# Designing a minibinder for a YlxR domain-containing protein

A surface that mixes oily and charged side chains poses a chemical problem. Burying nonpolar groups favors association, but a polar group stripped of water needs a new partner. A binder must meet both demands with side chains that fit the space.

The target was a YlxR domain-containing protein, or possibly one domain of it, from unclassified Candidatus Peregrinibacteria. Its site included such a mixture of strand, loop and helix residues. All structures and changes in binding were predicted by computation, and none was confirmed by measurement.

Target sequence: MVSLRTCIGCRQKFPQLELLKITRLKNQTIKIIFPLVKEMGESGRSVYLCPKTGCFDKCFKRKGKDGVEYGLKVKVDDKTRNSILEKIDKTEN

Starting binder, 94 residues: QPQLSGNIEAGFRFILNEAEDAAELGAMFEALYRAVVAYYREALALLREERARSPDPAAVDARIARTERHRREMYRFFRRKAREHGISFEMEDQ

Here is the predicted structure of the unmutated complex.
Amino acid sequence: MVSLRTCIGCRQKFPQLELLKITRLKNQTIKIIFPLVKEMGESGRSVYLCPKTGCFDKCFKRKGKDGVEYGLKVKVDDKTRNSILEKIDKTEN
Amino acid sequence: QPQLSGNIEAGFRFILNEAEDAAELGAMFEALYRAVVAYYREALALLREERARSPDPAAVDARIARTERHRREMYRFFRRKAREHGISFEMEDQ
């Protein structure tokens, strides 16, 4: 069975290989990775996101249980959010 | 030419930006390629299973042909990127 995940930005389903993963590590650090290409030594709560700034913008503006902070169960400070945006912006060019 | 999925192309750019050296780039590239191979293998297997039970097998045949065409385009993308970036790898199209 093909493994599908929902982009938290556009809410559409994609094969997992097409999505970035934003994950909270056990030390509460938040990372963004391409999950099938680079493994992390620890895992925790995660959300999936298209590698597009438009989807990034949507997921961080969304409030309540449809938002990134609810999905990760942690606040995402501006430094972390901007770091993630910078990485995504580099992939669009 | 039909457009490749923008997510896969962006995924490759992410790999380029994150790899620390040529060896890591090669390993990440091959991991992405193998995931794409596995995706199309499973997608085509499911379509062939659907065809066997379909009241309209011609419609399913059209979907199979489209999926096979997309697979060929994706393999060309990987071959082109490997050549452009000096990545050594073997295609598994057997």
């Amino acid at each position: 069975m093909v493994s599908l995940r929902t982009c938290i930005g556009c809410r559409q389903k994609f094969p997992q290989l097409e999505l970035l993963k934003i994950t909270r590590l056990k030390n509460q650090t938040i990372k963004i990775i391409f999950p099938l290409v680079k493994e992390m030594g620890e895992s925790g709560r995660s959300v999936y996101l298209c590698p597009k700034t438009g989807c990034f913008d949507k997921c961080f503006k969304r409030k309540g249980k449809d938002g990134v902070e609810y999905g990760l169960k942690v606040k995402v400070d501006d430094k972390t959010r901007n770091s993630i945006l910078e990485k995504i912006d580099k992939t669009e060019n | 030419q039909p457009q490749l999925s923008g997510n896969i192309e962006a995924g490759f750019r992410f790999i380029l930006n994150e790899a620390e050296d040529a060896a890591e780039l090669g390993a990440m590239f091959e991991a992405l390629y193998r995931a794409v191979v596995a995706y199309y293998r499973e997608a085509l297997a499911l379509l062939r299973e659907e065809r066997a039970r379909s009241p309209d097998p011609a419609a399913v045949d059209a979907r199979i042909a489209r999926t096979e065409r997309h697979r060929r385009e994706m393999y060309r993308f990987f071959r082109r990127k490997a050549r452009e970036h000096g990545i050594s790898f073997e295609m598994e199209d057997q």

The binder faced the target with its first two helices. Each design was made from, and compared with, the best so far, called the parent sequence. Edits always refer to the binder.

## 1. N7S + A31L

Asn7 in helix 1 hydrogen-bonded to the backbone of target Glu18 and touched target Pro51, while Ala31 in helix 2 lay against target Val37. Judged against the parent sequence, the variant's predicted hold was far looser. No reliable complex emerged. Serine may have been too short for the hydrogen bond, or leucine too bulky.

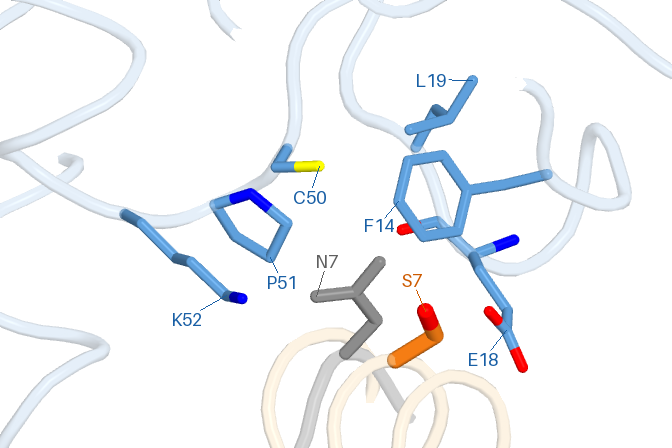
N7S laid onto the parent's pose near target Glu18 and Pro51, with the old side chain gray, the new one orange and target residues blue. In every panel, a dashed line is a polar contact in that particular model; the discussion ignores those that don't recur across predictions.

## 2. M28D + L46E

In helix 2, Met28 rested on target Val37 and Leu46 grazed target Val2. The edits were predicted to favor complex formation, and this became the parent sequence. Asp28 kept the Val37 contact and added a salt bridge to target Lys38, while Glu46 hydrogen-bonded to the backbone of target Met1. Both acids found polar partners, so either could explain the gain.

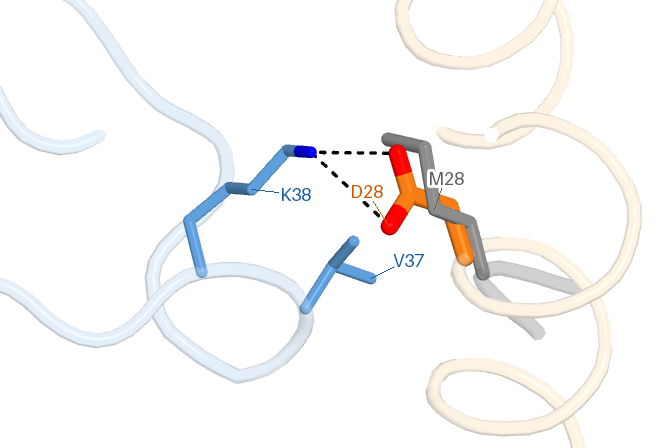
M28D beside target Val37 and Lys38.

## 3. E18K + A35I

Binder Glu18 formed a salt bridge with target Lys87, and Ala35 touched target Leu17 and Leu36. With these edits made, the binder was expected to bind far worse. Its placement was uncertain, but lysine facing lysine could repel, and a branched isoleucine might not fit where alanine had.

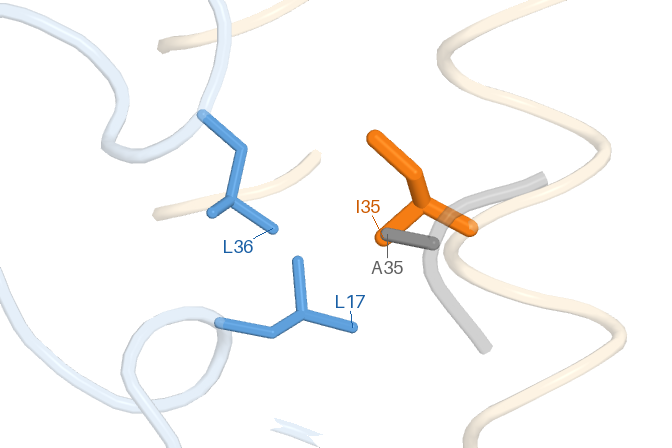
A35I with target Leu17 and Leu36.

## 4. F14N + E42A

Binder Phe14 nestled among target Leu20, Ile33, Phe34 and Thr91. Glu42 hydrogen-bonded to the backbone of target Met1 and Val2. The mutant's predicted binding was greatly diminished, and no dependable structure resulted. Losing either the ring's nonpolar surface or the acid's hydrogen bonds could have been responsible.

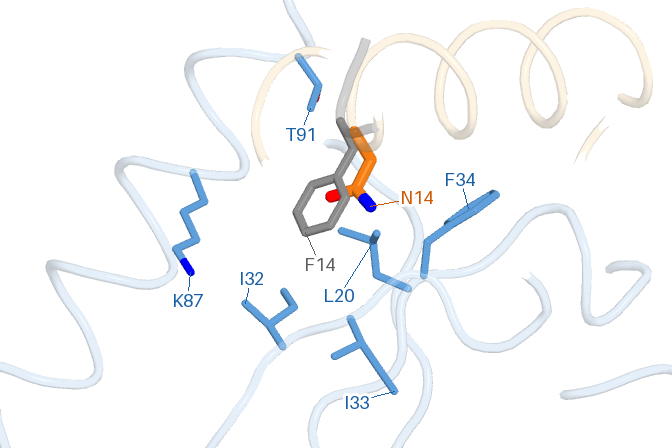
F14N laid onto the parent's pose among target Leu20, Ile33, Phe34 and Thr91.

## 5. G11I + A43Y

Gly11 in helix 1 only brushed target Phe34, and Ala43 had no consistent contact. With these edits, predicted binding improved, and both were carried forward. Ile11 reached target Glu18, Leu19, Leu20, Phe34 and Pro51, while Tyr43 made no steady contact. Isoleucine probably filled space that glycine had left empty, outweighing some lost contacts with target Val37 and Lys38, though it was not tested alone.

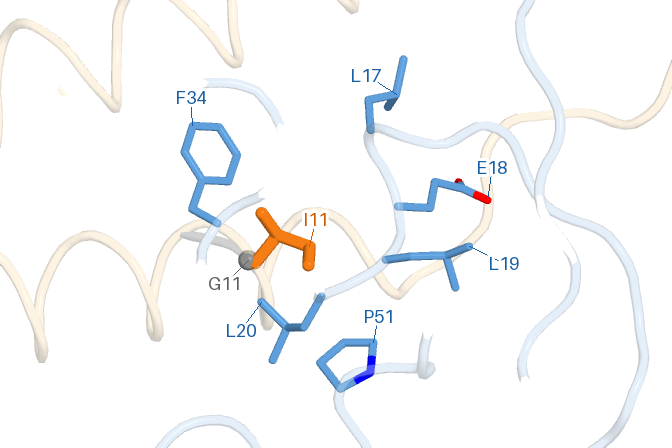
G11I amid target Glu18, Leu19, Leu20, Phe34 and Pro51.

## 6. I8K + A35F

Ile8 lay against target Leu17 and Glu18, and Ala35 against the same leucine. The computed verdict was a large loss. Lys8 retained only Glu18, and Phe35 met target Phe34, Pro35 and Val37 instead. Both positions thus left Leu17. As in design 3, position 35 may have lacked room for a larger side chain.

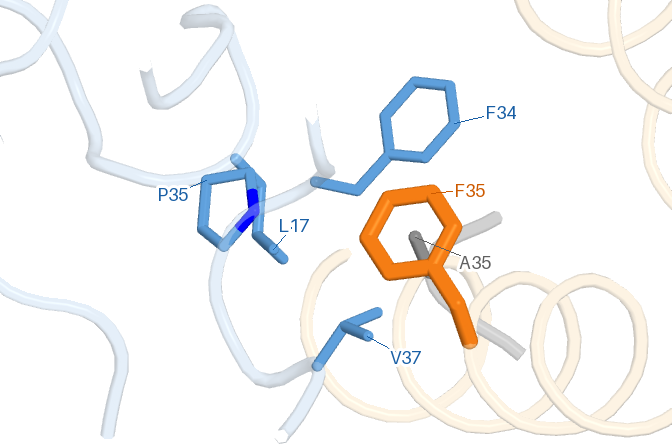
A35F near target Leu17, Phe34, Pro35 and Val37, with the old binder laid onto the new pose.

## 7. S5Y + A31D + A35I + Y39I

Ser5 skimmed target Glu18, Ala31 touched target Phe34, Ala35 touched target Leu17, and Tyr39 covered target Val2, Pro15 and Leu17. Against the parent sequence, the modelled hold was much looser. No trustworthy arrangement was found. Putting a charge beside Phe34, crowding position 35 or removing the tyrosine ring could each have hurt.

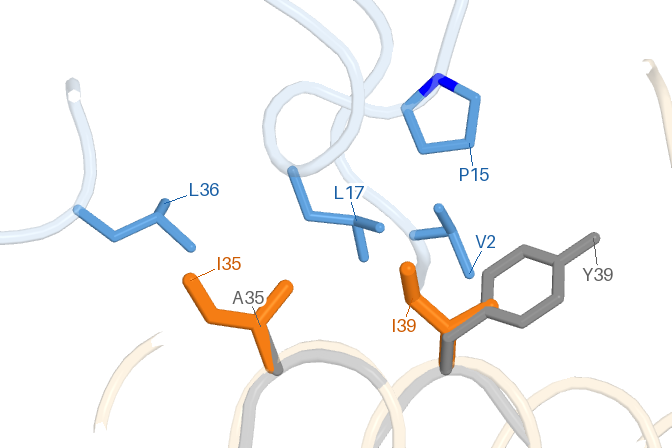
Y39I and A35I laid onto the parent's pose by target Val2, Pro15, Leu17 and Leu36.

## 8. N7I + L32I

Asn7 held the backbone of target Glu18, and Leu32 leaned on target Phe34. The pair was predicted to strongly disfavor complex formation, leaving no credible model of the contacts. Isoleucine has no side-chain hydrogen-bonding group. Together with design 1, this suggested that the amide of Asn7 mattered, although both designs carried a second edit.

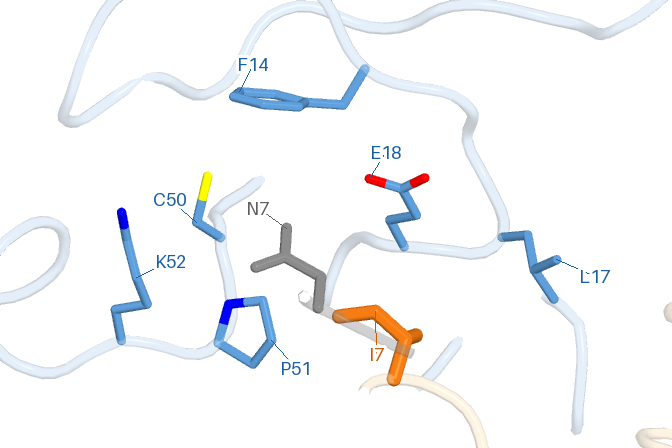
N7I near target Glu18, Cys50 and Pro51.

## 9. R13I + E18D

Arg13 touched target Thr91 and hydrogen-bonded to the backbone of target Asn93, while binder Glu18 paired with target Lys87. The edited binder was expected to bind about equally well, and the parent sequence stayed. Ile13 kept Thr91, but the shorter Asp18 hardly reached Lys87. Neither polar link seemed essential, though regained contacts elsewhere, including binder Glu24 with target Lys38, may have compensated.

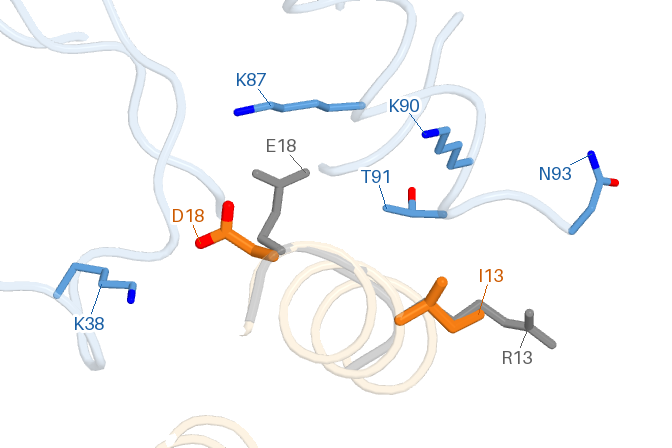
R13I and E18D near target Lys87, Thr91 and Asn93.

## 10. I11A + L32F

Ile11 spanned target Glu18, Leu19, Leu20, Phe34 and Pro51, and Leu32 also met Phe34. Predicted binding was diminished in this mutant. Ala11 kept only Phe34, which Phe32 touched just as leucine had. The likelier cause was the space reopened at position 11, consistent with design 5.

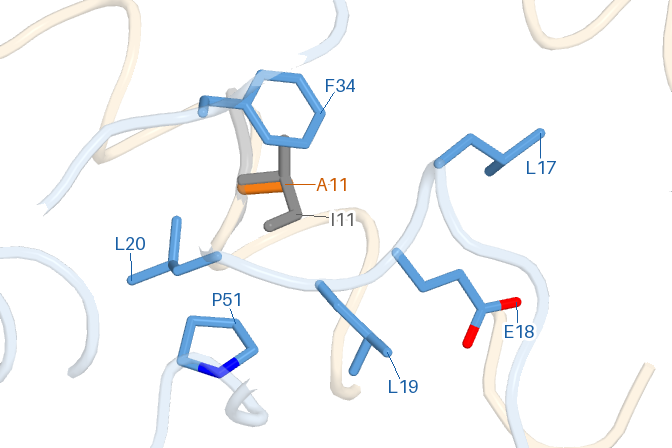
I11A with target Leu19, Leu20, Phe34 and Pro51.

## 11. L4I + F14N

Leu4, in the binder's opening loop, contacted target Pro15, Leu17 and Glu18. Binder Phe14 sat against target Leu20, Ile32, Ile33, Phe34 and Thr91. With these edits, predicted binding weakened sharply. The binder shifted, Ile4 lost Pro15, and Asn14 retained only Phe34. A small polar amide probably could not replace the ring in this largely hydrophobic patch.

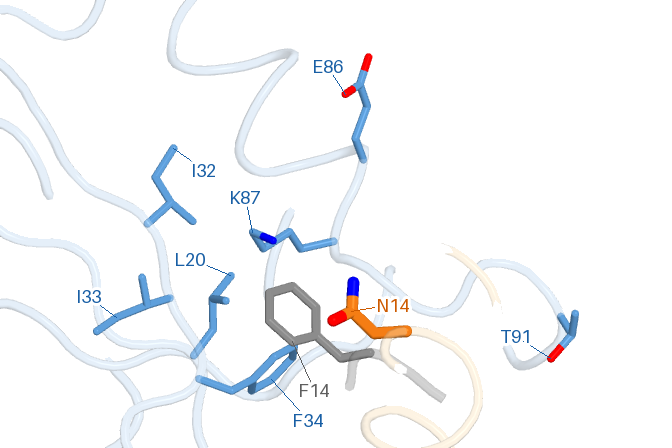
F14N near target Leu20, Ile32, Ile33, Phe34 and Thr91.

## 12. Q3L + L32F + H70K + K81L

Leu32 rested on target Phe34, whereas Gln3 in the loop and His70 and Lys81 in helix 3 had no lasting target contact. The computed verdict was a gain, and all four edits entered the parent sequence. Leu3 now lay across target Pro15, Leu17 and Glu18. Phe32 stayed on Phe34, and the helix 3 residues remained unengaged. Leucine's added nonpolar contact was the most evident explanation, but no design isolated it.

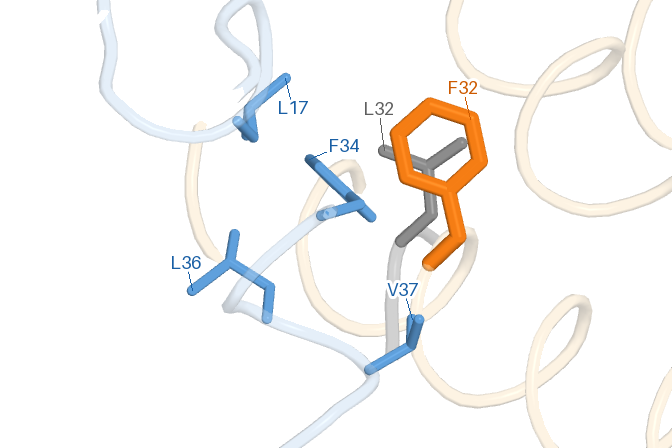
L32F beside target Leu17, Phe34, Leu36 and Val37.

## 13. L3K + E18K

Leu3 covered target Pro15, Leu17 and Glu18, and binder Glu18 paired with target Lys87. The variant's predicted hold was looser than the parent's. Neither lysine made a stable contact. The loop had lost its hydrophobic patch, and since aspartate had been tolerated at position 18, any harm there probably came from reversing the charge.

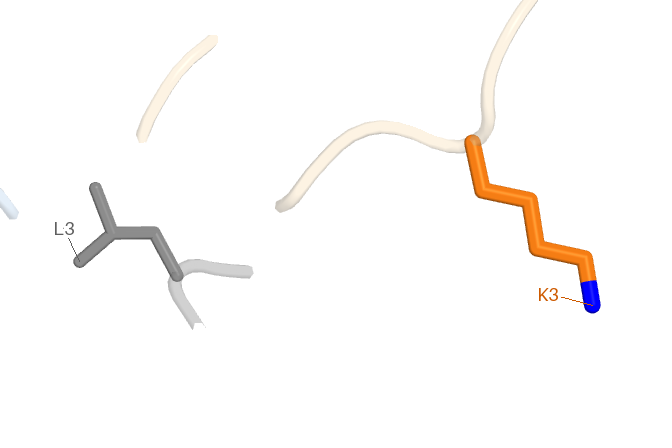
L3K with the old binder laid onto the new pose and no target residue near enough to draw.

## 14. R13P + E42Q

Arg13 lay along target Thr91 and Asn93. Glu42 touched target Val2 and hydrogen-bonded to the backbone of target Met1. The edits were predicted to disfavor the complex heavily. Pro13 kept only Thr91, Gln42 disengaged, and binder Ile11 lost target Leu20 and Pro51. Proline lacks a backbone NH and may have distorted helix 1, which would explain why isoleucine had been better tolerated there.

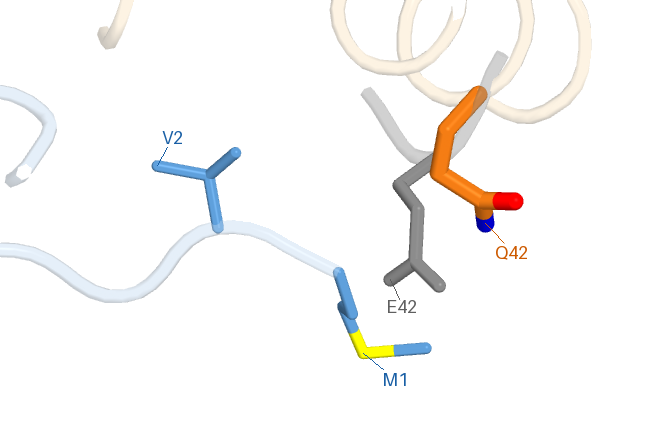
E42Q by target Met1 and Val2.

## 15. N17D + Y43I

Asn17 made only glancing contact with target Lys90 and Thr91, as did Tyr43 with target Val2. Once edited, the binder was expected to bind worse. Asp17 formed no salt bridge with Lys90, Ile43 settled against Val2, and binder Glu18 lost its packing against target Lys87. These small changes did not clearly explain the loss.

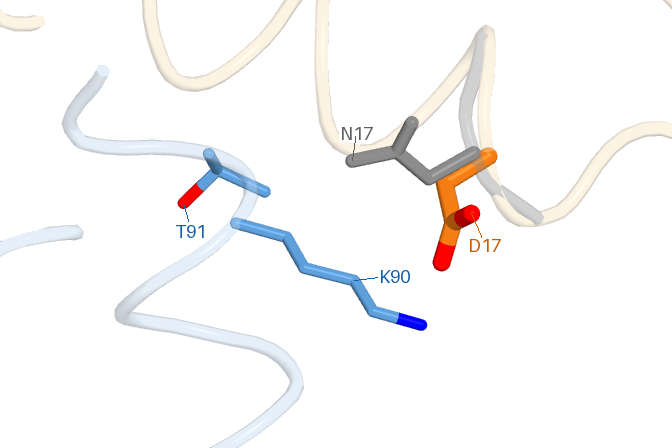
N17D near target Lys90 and Thr91.

## 16. L3I + F14I

Leu3 lay on target Pro15, Leu17 and Glu18, and binder Phe14 on target Leu20, Ile32, Ile33, Phe34 and Thr91. The mutant showed diminished binding in the prediction. Ile3 had no persistent contact, and Ile14 kept only Phe34 and Thr91. Hydrophobicity alone was apparently insufficient, since isoleucine branches close to the backbone and has less reach than phenylalanine.

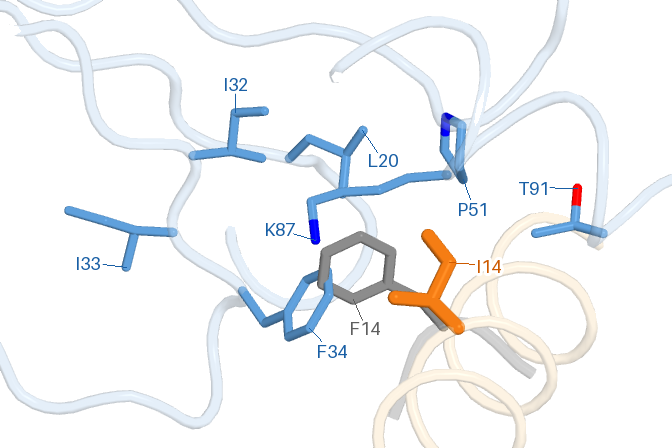
F14I among target Leu20, Ile32, Ile33, Phe34 and Thr91.

## 17. I11K + R13F + N17H + E24M

Ile11 contacted target Glu18, Leu20, Phe34 and Pro51. Arg13 touched target Thr91 and Asn93, Asn17 grazed target Lys90 and Thr91, and Glu24 paired with target Lys38. With these edits, modelled binding weakened greatly. Lys11 hydrogen-bonded to the backbone of target Leu17 and Pro35 but left Leu20 and Pro51. Phe13 touched Thr91, His17 touched Lys90, and Met24 lost the salt bridge. A charge at position 11 plausibly disrupted the packing, as binder Phe14 also lost target Ile32 and Ile33.

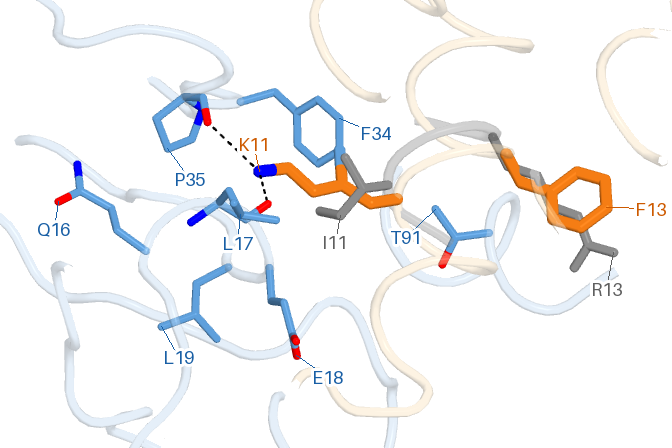
I11K and R13F with target Leu17, Phe34, Pro35 and Thr91.

## 18. D28Q + E42Q

Asp28 touched target Val37 and paired with target Lys38, while Glu42 engaged target Met1 and Val2. The computed verdict was a loss. Gln28 kept Val37 but gave up the salt bridge. Gln42 still hydrogen-bonded to Met1, although binder Glu46 lost its contacts with Met1 and Val2. Removing negative charge near Lys38 and the target's amino terminus was the likely cost.

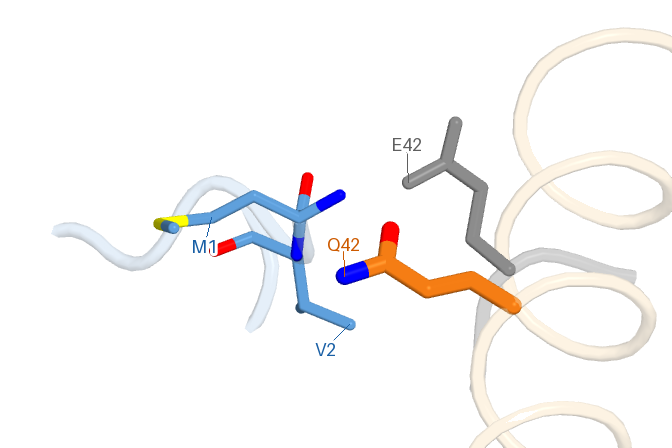
E42Q with target Met1 and Val2.

## What the target wants from a binder

Design 12 was the best overall, carrying Q3L + G11I + M28D + L32F + A43Y + L46E + H70K + K81L. It was predicted to bind far better than the start, with a confidently modelled interface.

Final sequence: QPLLSGNIEAIFRFILNEAEDAAELGADFEAFYRAVVAYYREYLAELREERARSPDPAAVDARIARTERKRREMYRFFRRLAREHGISFEMEDQ

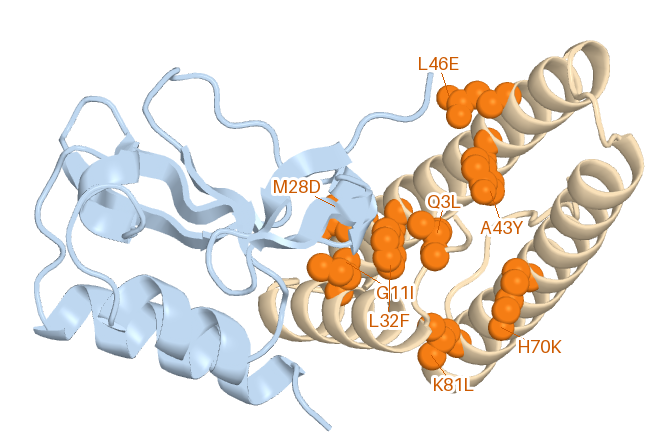
The final complex, with the target pale blue, the binder pale orange and side chains changed from the start as orange spheres.

The predictions favored a hydrophobic center built on binder Ile11 and Phe14, covering target Leu20 and Phe34 and extending to Ile32, Ile33 and Pro51. Binder Leu3 and Tyr39 covered target Pro15 and Leu17, and position 32 accepted leucine or phenylalanine against target Phe34.

Around this center, they favored Asn7 for the backbone of target Glu18 and acids elsewhere: binder position 18 near target Lys87, positions 24 and 28 near target Lys38, and positions 42 and 46 at the target's amino terminus.

They argued against smaller or polar replacements at binder positions 11 and 14, lysine at 3 or 18, proline within helix 1, and replacing the small alanines at 31 and 35. Because every design combined edits, these preferences for individual positions remain inferences.